Mutations in a minibinder against the LexA repressor

The starting design is a 94-residue minibinder that lays its first strand alongside a strand of its target, the LexA repressor, with a helix packed next to the pair.

Target sequence: MDDSKLSNRQLQIMEAISSFSEENELPPTVRDIQGLCNISSTSVVDYNLKILQKKGLVTRRKDVARGIELSEGNNRTTKRSAYKVPVLGKIAAGYPLPVYGDMVAGGDEFDSEYIDVPGGISRDENLYGLRVEGTSMIDSCIDDGDVVIIKATDTAQNGQTVVAWLIQEEEATLKKIYFHENGVVRLQPANSNMAPIFVAADNISVRGTVVSVIREYC

Starting design: GPTYYFIAFLVEDDGRPVLVANVTSNADLDADAQDQAVARARELAVYALGVSDEADELRLELRFRDRSGRVRRTETYRAVKDDDGDVSLERLDQ

Predicted structure:
Amino acid sequence: MDDSKLSNRQLQIMEAISSFSEENELPPTVRDIQGLCNISSTSVVDYNLKILQKKGLVTRRKDVARGIELSEGNNRTTKRSAYKVPVLGKIAAGYPLPVYGDMVAGGDEFDSEYIDVPGGISRDENLYGLRVEGTSMIDSCIDDGDVVIIKATDTAQNGQTVVAWLIQEEEATLKKIYFHENGVVRLQPANSNMAPIFVAADNISVRGTVVSVIREYC
Amino acid sequence: GPTYYFIAFLVEDDGRPVLVANVTSNADLDADAQDQAVARARELAVYALGVSDEADELRLELRFRDRSGRVRRTETYRAVKDDDGDVSLERLDQ
């Protein structure tokens, strides 16, 4: 993002684009922006949009009705732009992970890989990636070498695919989770050739839920 | 909270699937705490086998360690699920 100083008018226009798109779930026209910002003419709006476009803060598609949008990183609504998510490590079924000091703790600084994530996936600030090792989730279309995008959370619903921390074993695993009565939790591989693991609820910590899978072919 | 944890894995024994559960204490528990851990682990073993589609037998081993890491108490159990889905559990050591 170009951090060159923006005029007060230009900041006002950026805010108008963001708020209109969020409220209406479609991009504003030049006249919408003119009205929101109380600007005397569409020529003034157009002039400032060209400056914002040149700075890389706005994109403008001339062949599309309502083609004015904030660039990637500034679009908070309906338009789906790719964004980057840090890949913090690897995850494997049933084996110790070389975990960073704390996979989800704040303050971590990684010499980290990043992966581009399509903008249609949640832009929750709590997202991170893990690279999959092994085939325990192949029947859910998660294969060795894929990156799973995780929403950091300590809760899950039955049938969700989670990153589960086994407290005594000090290892993480990627499985479907099912809570049974009397404190038994089943960690189910999505692989018909692999058996589930049964753990006491107090031996497990949910660390996040899978929201997407990214596979890159070279 | 408790200083011991329950987990069960499926293994193959002579071509038969069997659940194997190990409970190891991480602390020097007194006798009452050990008895409570045994009672809870037996309960968890019965429930885990009961909800398993994969096995009709579970083998449970409990090991209690002192502060030096030396095992001071071991108990072993076998749980069996019959054709009606009822689980029974018996102690093997003794």

The backbones of binder Phe6 and Ala8 hydrogen-bond to those of target Ala200 and Phe198, while binder Leu19, Ala48, Val51 and Ser52 gather around the Phe198 ring. Every structure and outcome here is computed, with nothing measured in a laboratory. Each trial is compared with the baseline, the best design so far.

Trial 1. Q: Weaker or stronger: the binder with arginine in place of Tyr5? A: Much weaker, by prediction. The loop tyrosine rests against target Ile167, Gln168, Asp202 and Asn203, and its backbone hydrogen-bonds to Gln168. With arginine, no reliable complex emerges, so a long, charged side chain seems ill suited here despite the nearby aspartate.

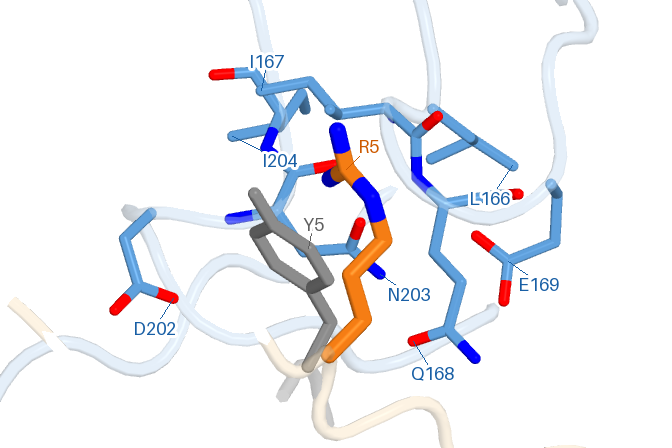
Arginine (orange) in place of binder Tyr5 (gray), overlaid on the baseline pose, with target residues including Ile167, Gln168, Asp202 and Asn203 in blue. Throughout, dashed lines are the polar contacts of just the one model drawn; a bond that most other predictions lack is treated as absent in the text.

Trial 2. Q: Does binding get worse or better with glutamine in place of Glu54? A: Far worse, the prediction says. This loop glutamate lies against target Pro196. Glutamine is similar in size but neutral, which suggests that the charge matters, although the proline contact does not show why.

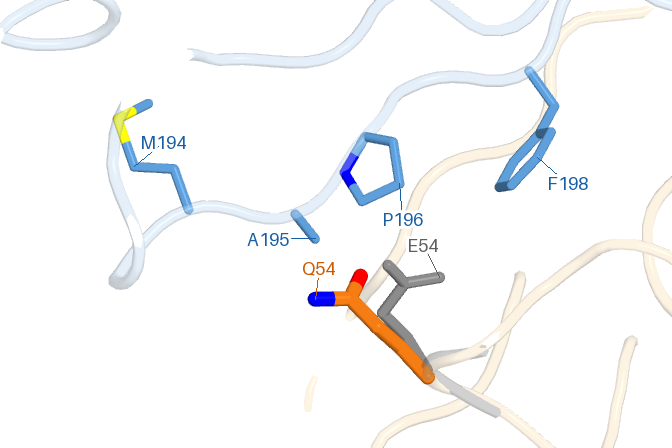
Glutamine in place of binder Glu54, overlaid on the baseline pose near target Pro196 and Phe198.

Trial 3. Q: Would leucine in place of Phe9, with aspartate in place of Ser52, be a step backward? A: Yes, predicted binding worsens sharply. In the baseline, Phe9 on the first strand meets target Ile197, and Ser52 in a loop meets target Phe198. Leucine offers less surface and aspartate brings charge beside a nonpolar ring, so either could be responsible.

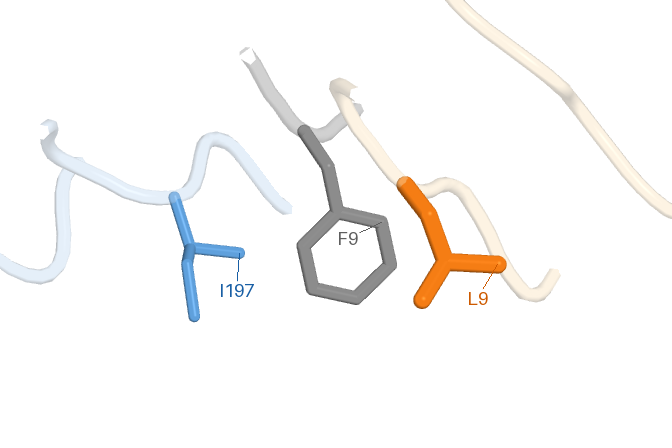
Leucine in place of binder Phe9, overlaid on the baseline pose beside target Ile197.

Trial 4. Q: Does valine in place of Ile7, with aspartate in place of Ser52, favour or disfavour binding? A: It strongly disfavours modelled binding. Ile7 reaches from the first strand to target Glu169, Ile197 and Val199, and valine, one carbon smaller, may fill that space less well. Aspartate beside target Phe198 is shared with the previous trial, making it suspect, but its effect is not isolated.

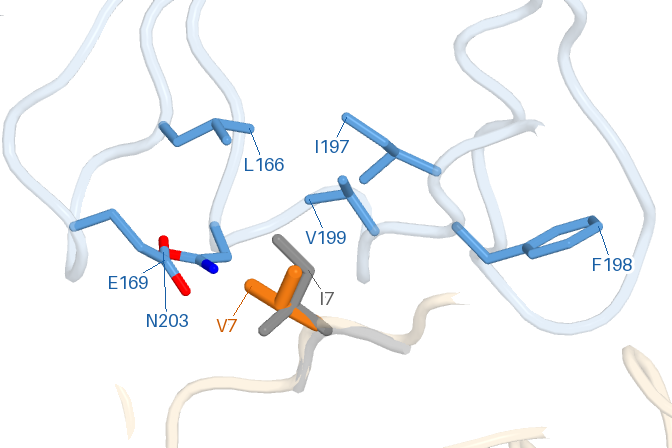
Valine in place of binder Ile7, near target Glu169, Ile197 and Val199.

Trial 5. Q: What does isoleucine in place of Phe6 do to binding? A: It greatly weakens predicted binding. Phe6, just before the first strand, pairs its backbone with target Ala200. Isoleucine could make the same hydrogen bond, so the cause may lie in the lost ring or the added branching near the backbone.

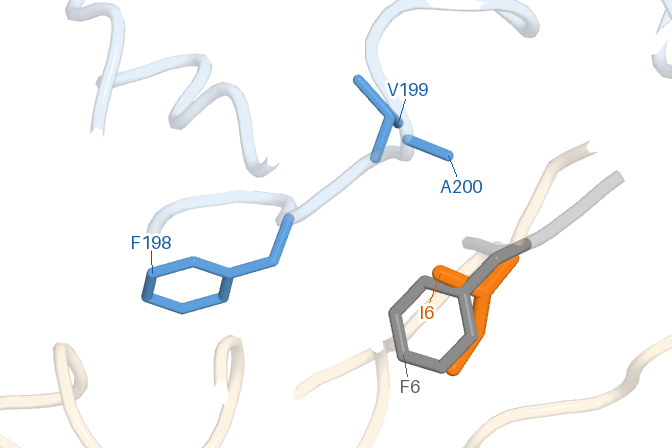
Isoleucine in place of binder Phe6, overlaid on the baseline pose along target Phe198, Val199 and Ala200.

Trial 6. Q: Is glycine in place of Tyr5, with aspartate in place of Leu29, a favourable change? A: Yes, it is predicted to be favourable, and both mutations enter the baseline. Glycine gives up the tyrosine's packing and only grazes target Gln168 and Asn203, while loop position 29 has no lasting target contact before or after. These contacts do not explain the gain, though glycine's flexibility might help the neighbouring strand settle.

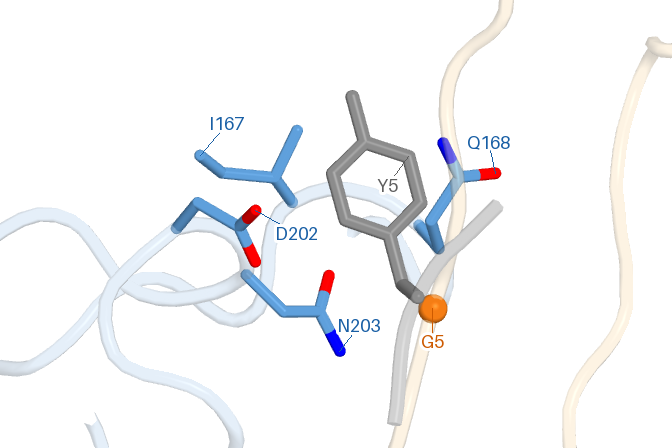
Glycine in place of binder Tyr5, near target Ile167, Gln168, Asp202 and Asn203.

Trial 7. Q: Weaker or stronger: the binder with methionine in place of Leu19 and isoleucine in place of Glu54? A: Far weaker, as computed. Leu19, on the second strand, presses against target Phe198, and Glu54 adjoins target Pro196. The more flexible methionine may fit the ring less snugly, and isoleucine removes a negative charge, but the two effects cannot be separated.

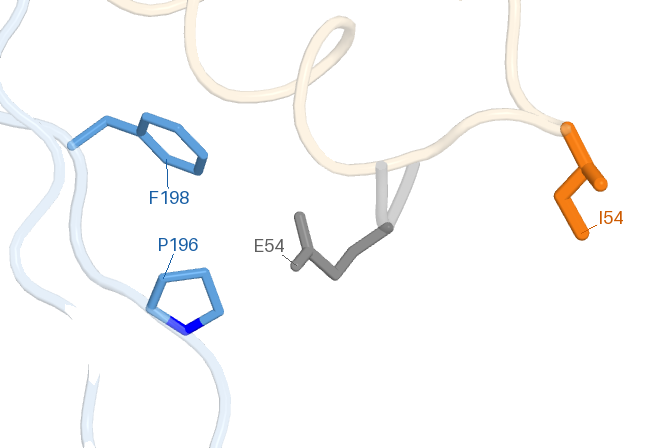
Isoleucine in place of binder Glu54, overlaid on the baseline pose near target Pro196 and Phe198.

Trial 8. Q: Does binding get worse or better with leucine in place of Gly5 and isoleucine in place of Tyr47? A: It is expected to get much worse. Leucine returns bulk to the loop near target Gln168 and Asn203, while isoleucine removes the ring that the helix rests on target Asn182. Either might explain why the variant cannot be placed reliably on the target.

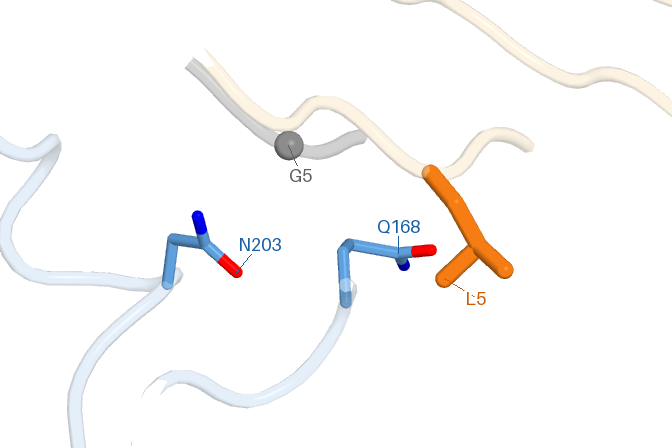
Leucine in place of binder Gly5, overlaid on the baseline pose near target Gln168 and Asn203.

Trial 9. Q: Would leucine in place of Phe6, with serine in place of Ala48, be a step backward? A: Yes, a large one for predicted binding. In this baseline Phe6 both leans on target Ala200 and pairs with its backbone, and Ala48 on the helix touches target Phe198. Losing an aromatic ring and adding a hydroxyl to a nonpolar contact are both plausible costs.

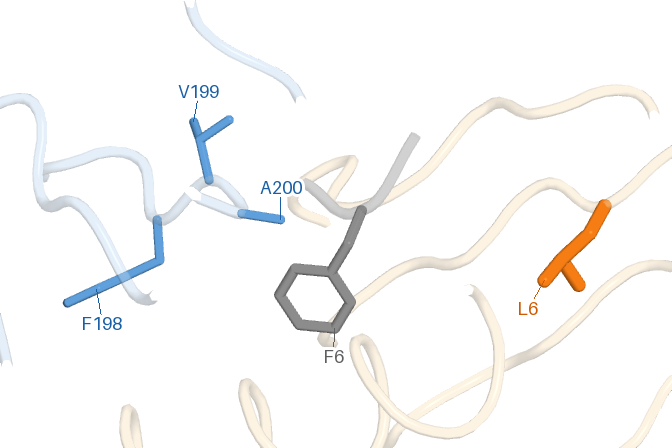
Leucine in place of binder Phe6, overlaid on the baseline pose along target Phe198, Val199 and Ala200.

Trial 10. Q: Does alanine in place of Asp35 favour or disfavour binding? A: It heavily disfavours computed binding. Asp35 sits in the binder's helix and makes no persistent contact with the target, so the interface offers no explanation. An effect on the binder's own fold is possible.

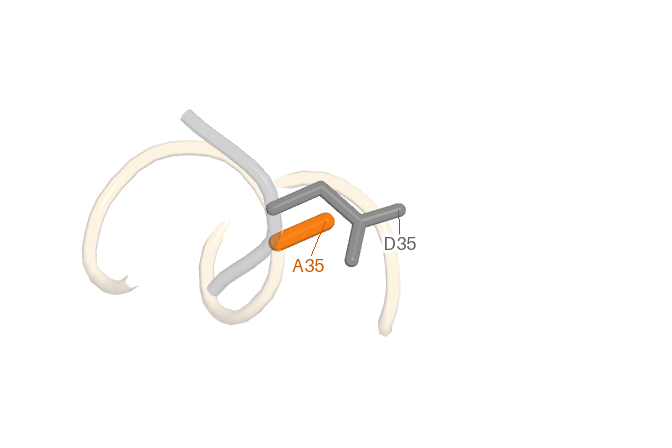
Alanine in place of binder Asp35, with no target residue near enough to show.

Trial 11. Q: What does isoleucine in place of Gly5 do to binding? A: It weakens modelled binding severely. Glycine only brushes target Gln168 and Asn203, so there is little direct contact to lose. A branched side chain probably crowds the loop or restricts its backbone.

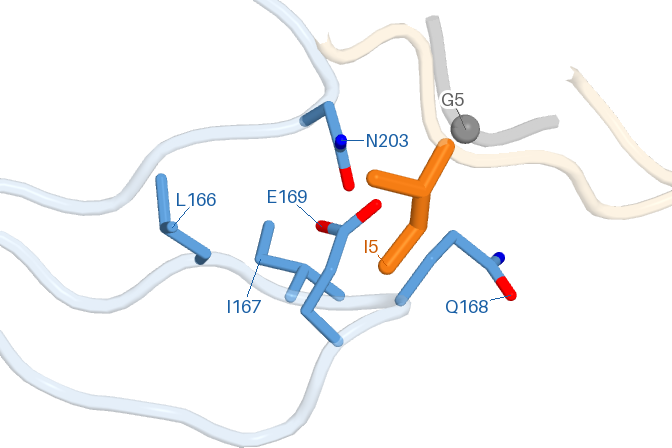
Isoleucine in place of binder Gly5, overlaid on the baseline pose near target Ile167, Gln168 and Asn203.

Trial 12. Q: Is tyrosine in place of Gly5 a favourable change? A: No, it is predicted to be highly unfavourable. The starting residue returns to the position facing target Gln168 and Asn203 while binder Asp29 stays, and no convincing complex results. Asp29 alone therefore cannot deliver the gain of trial 6. That gain needs the glycine, perhaps for its small size or backbone freedom.

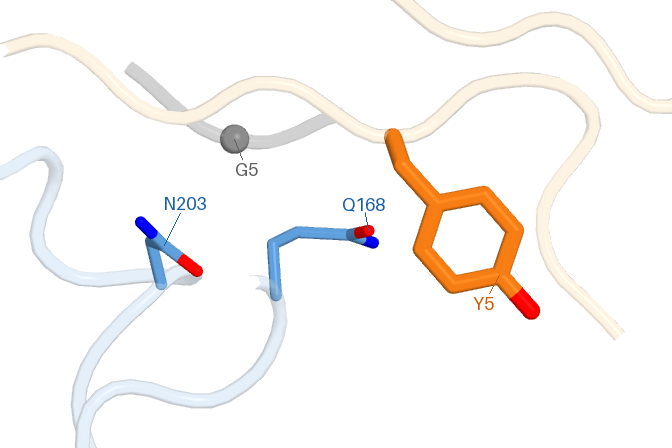
Tyrosine in place of binder Gly5, overlaid on the baseline pose near target Gln168 and Asn203.

Trial 13. Q: Weaker or stronger: the binder with proline in place of Thr3? A: Much weaker, by prediction. Thr3 makes only glancing contact with target Gln168, too little to explain the drop. Proline restricts the backbone and lacks an amide hydrogen, which may distort the loop leading into the first strand.

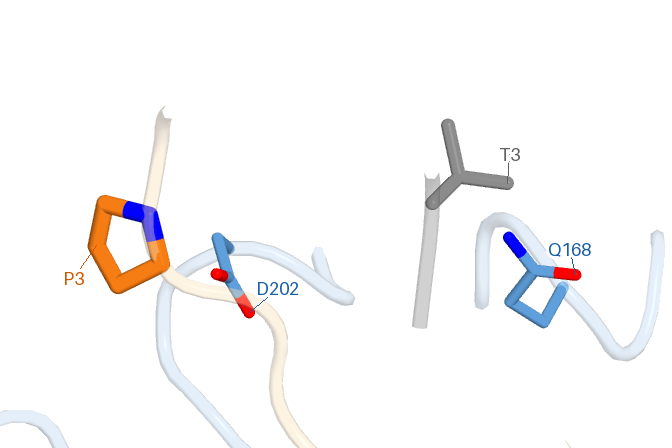
Proline in place of binder Thr3, overlaid on the baseline pose near target Gln168 and Asp202.

Trial 14. Q: Does binding get worse or better with serine in place of Glu54? A: Far worse, as modelled. Serine is neutral and may be too short to reach target Pro196. Since the longer glutamine also fares badly, loss of charge is the simpler inference.

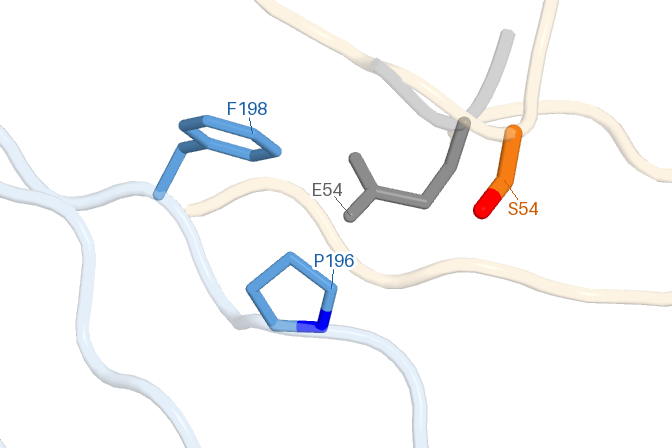
Serine in place of binder Glu54, near target Pro196 and Phe198.

Trial 15. Q: Would serine in place of Ala48, with isoleucine in place of Val51, be a step backward? A: Yes, predicted binding falls steeply. Both helix positions touch target Phe198 in the baseline, and Val51 also meets target His180. Added polarity at one or added bulk at the other could upset a close fit, though neither is tested alone.

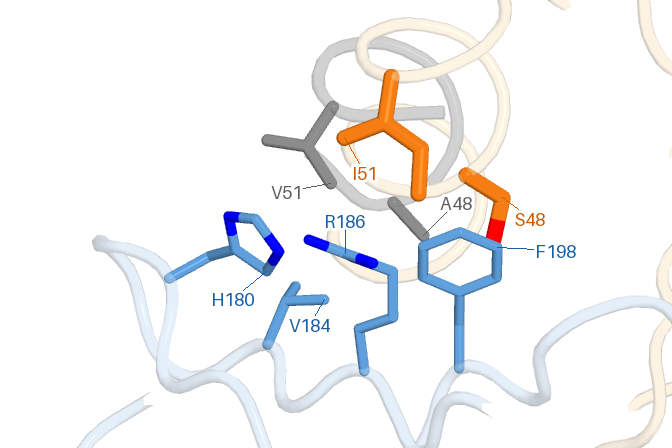
Isoleucine in place of binder Val51 and serine in place of Ala48, overlaid on the baseline pose near target His180, Val184, Arg186 and Phe198.

Trial 16. Q: Does aspartate in place of Tyr47, with tyrosine in place of Glu54, favour or disfavour binding? A: It is expected to disfavour binding strongly. Aspartate lacks the broad ring that lies on target Asn182, and tyrosine puts a neutral ring beside target Pro196. The result agrees with the other replacements of Glu54, leaving the share due to position 47 unknown.

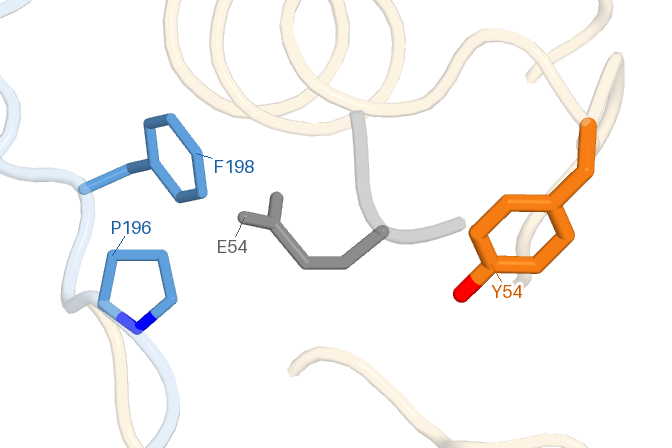
Tyrosine in place of binder Glu54, overlaid on the baseline pose near target Pro196 and Phe198.

Trial 17. Q: What do glutamine in place of Ile7 and methionine in place of Ala48 do to binding? A: They greatly weaken computed binding. Glutamine brings a polar amide to where isoleucine covers target Ile197 and Val199, and methionine needs much more room than alanine beside target Phe198. Either mismatch, or both, could be the cause.

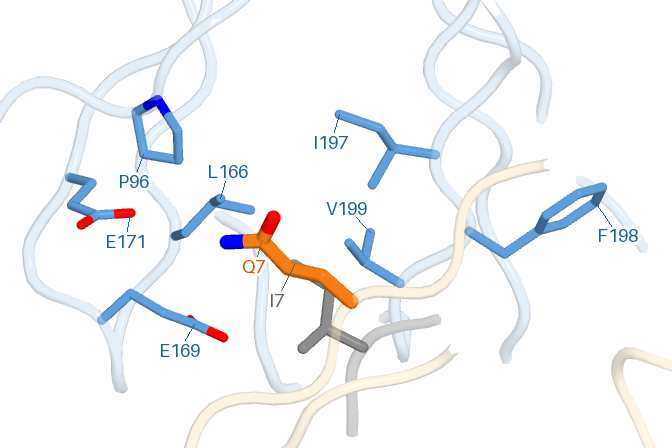
Glutamine in place of binder Ile7, near target Glu169, Ile197 and Val199.

Trial 18. Q: Is arginine in place of Phe9 a favourable change? A: Yes, it is predicted to be highly favourable, and it joins the baseline. Arginine keeps the contact with target Ile197 and adds a salt bridge to target Glu171. Its nonpolar stem and charged tip seem to suit a hydrophobic patch with an acidic rim. Elsewhere, binder Tyr4 settles against target Gln168 and binder Phe6 against target Val199. Binder Arg40 trades a salt bridge with target Asp202 for a hydrogen bond to the backbone of target Asn182.

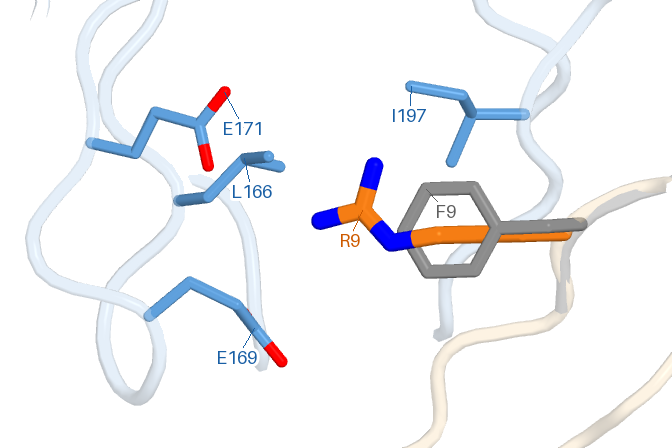
Arginine in place of binder Phe9, near target Leu166, Glu169, Glu171 and Ile197.

The best design overall is that of trial 18, with glycine in place of Tyr5, arginine in place of Phe9 and aspartate in place of Leu29. Its complex is modelled with confidence, and its predicted binding is far better than the starting design's.

Final design: GPTYGFIARLVEDDGRPVLVANVTSNADDDADAQDQAVARARELAVYALGVSDEADELRLELRFRDRSGRVRRTETYRAVKDDDGDVSLERLDQ

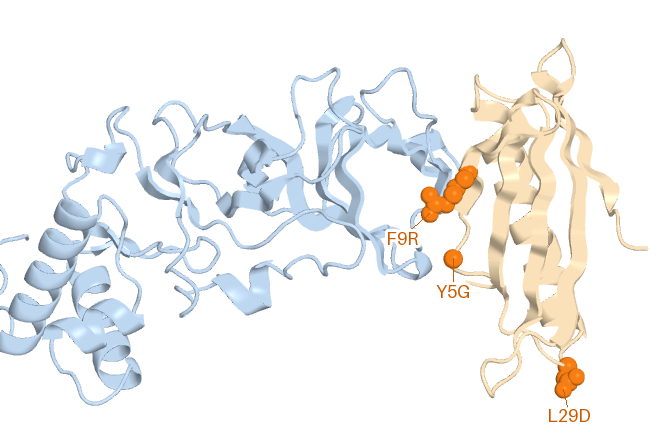
The whole final complex, with the target pale blue, the binder pale orange and the side chains that differ from the start as orange spheres.

For this target, the predictions favour a binder that pairs its backbone with target Ala200 and Phe198 through positions 6 and 8. Along that stretch they prefer glycine at 5, an aromatic ring at 6, and arginine at 9 to reach across target Ile197 to Glu171. The best design also keeps hydrophobic Ile7 over target Ile197 and Val199, uncharged Leu19, Val51 and Ser52 around target Phe198, a small alanine at 48, and Tyr47 hydrogen-bonded to target Asn182. Those six positions are mutated only in pairs, so their individual needs are less certain.

The predictions argue against bulk at binder position 5, proline at 3, isoleucine at 6, and neutral replacements for Glu54 or Asp35, even though neither acid forms a salt bridge with the target. More tentatively, they discourage added charge, polarity or size around target Phe198.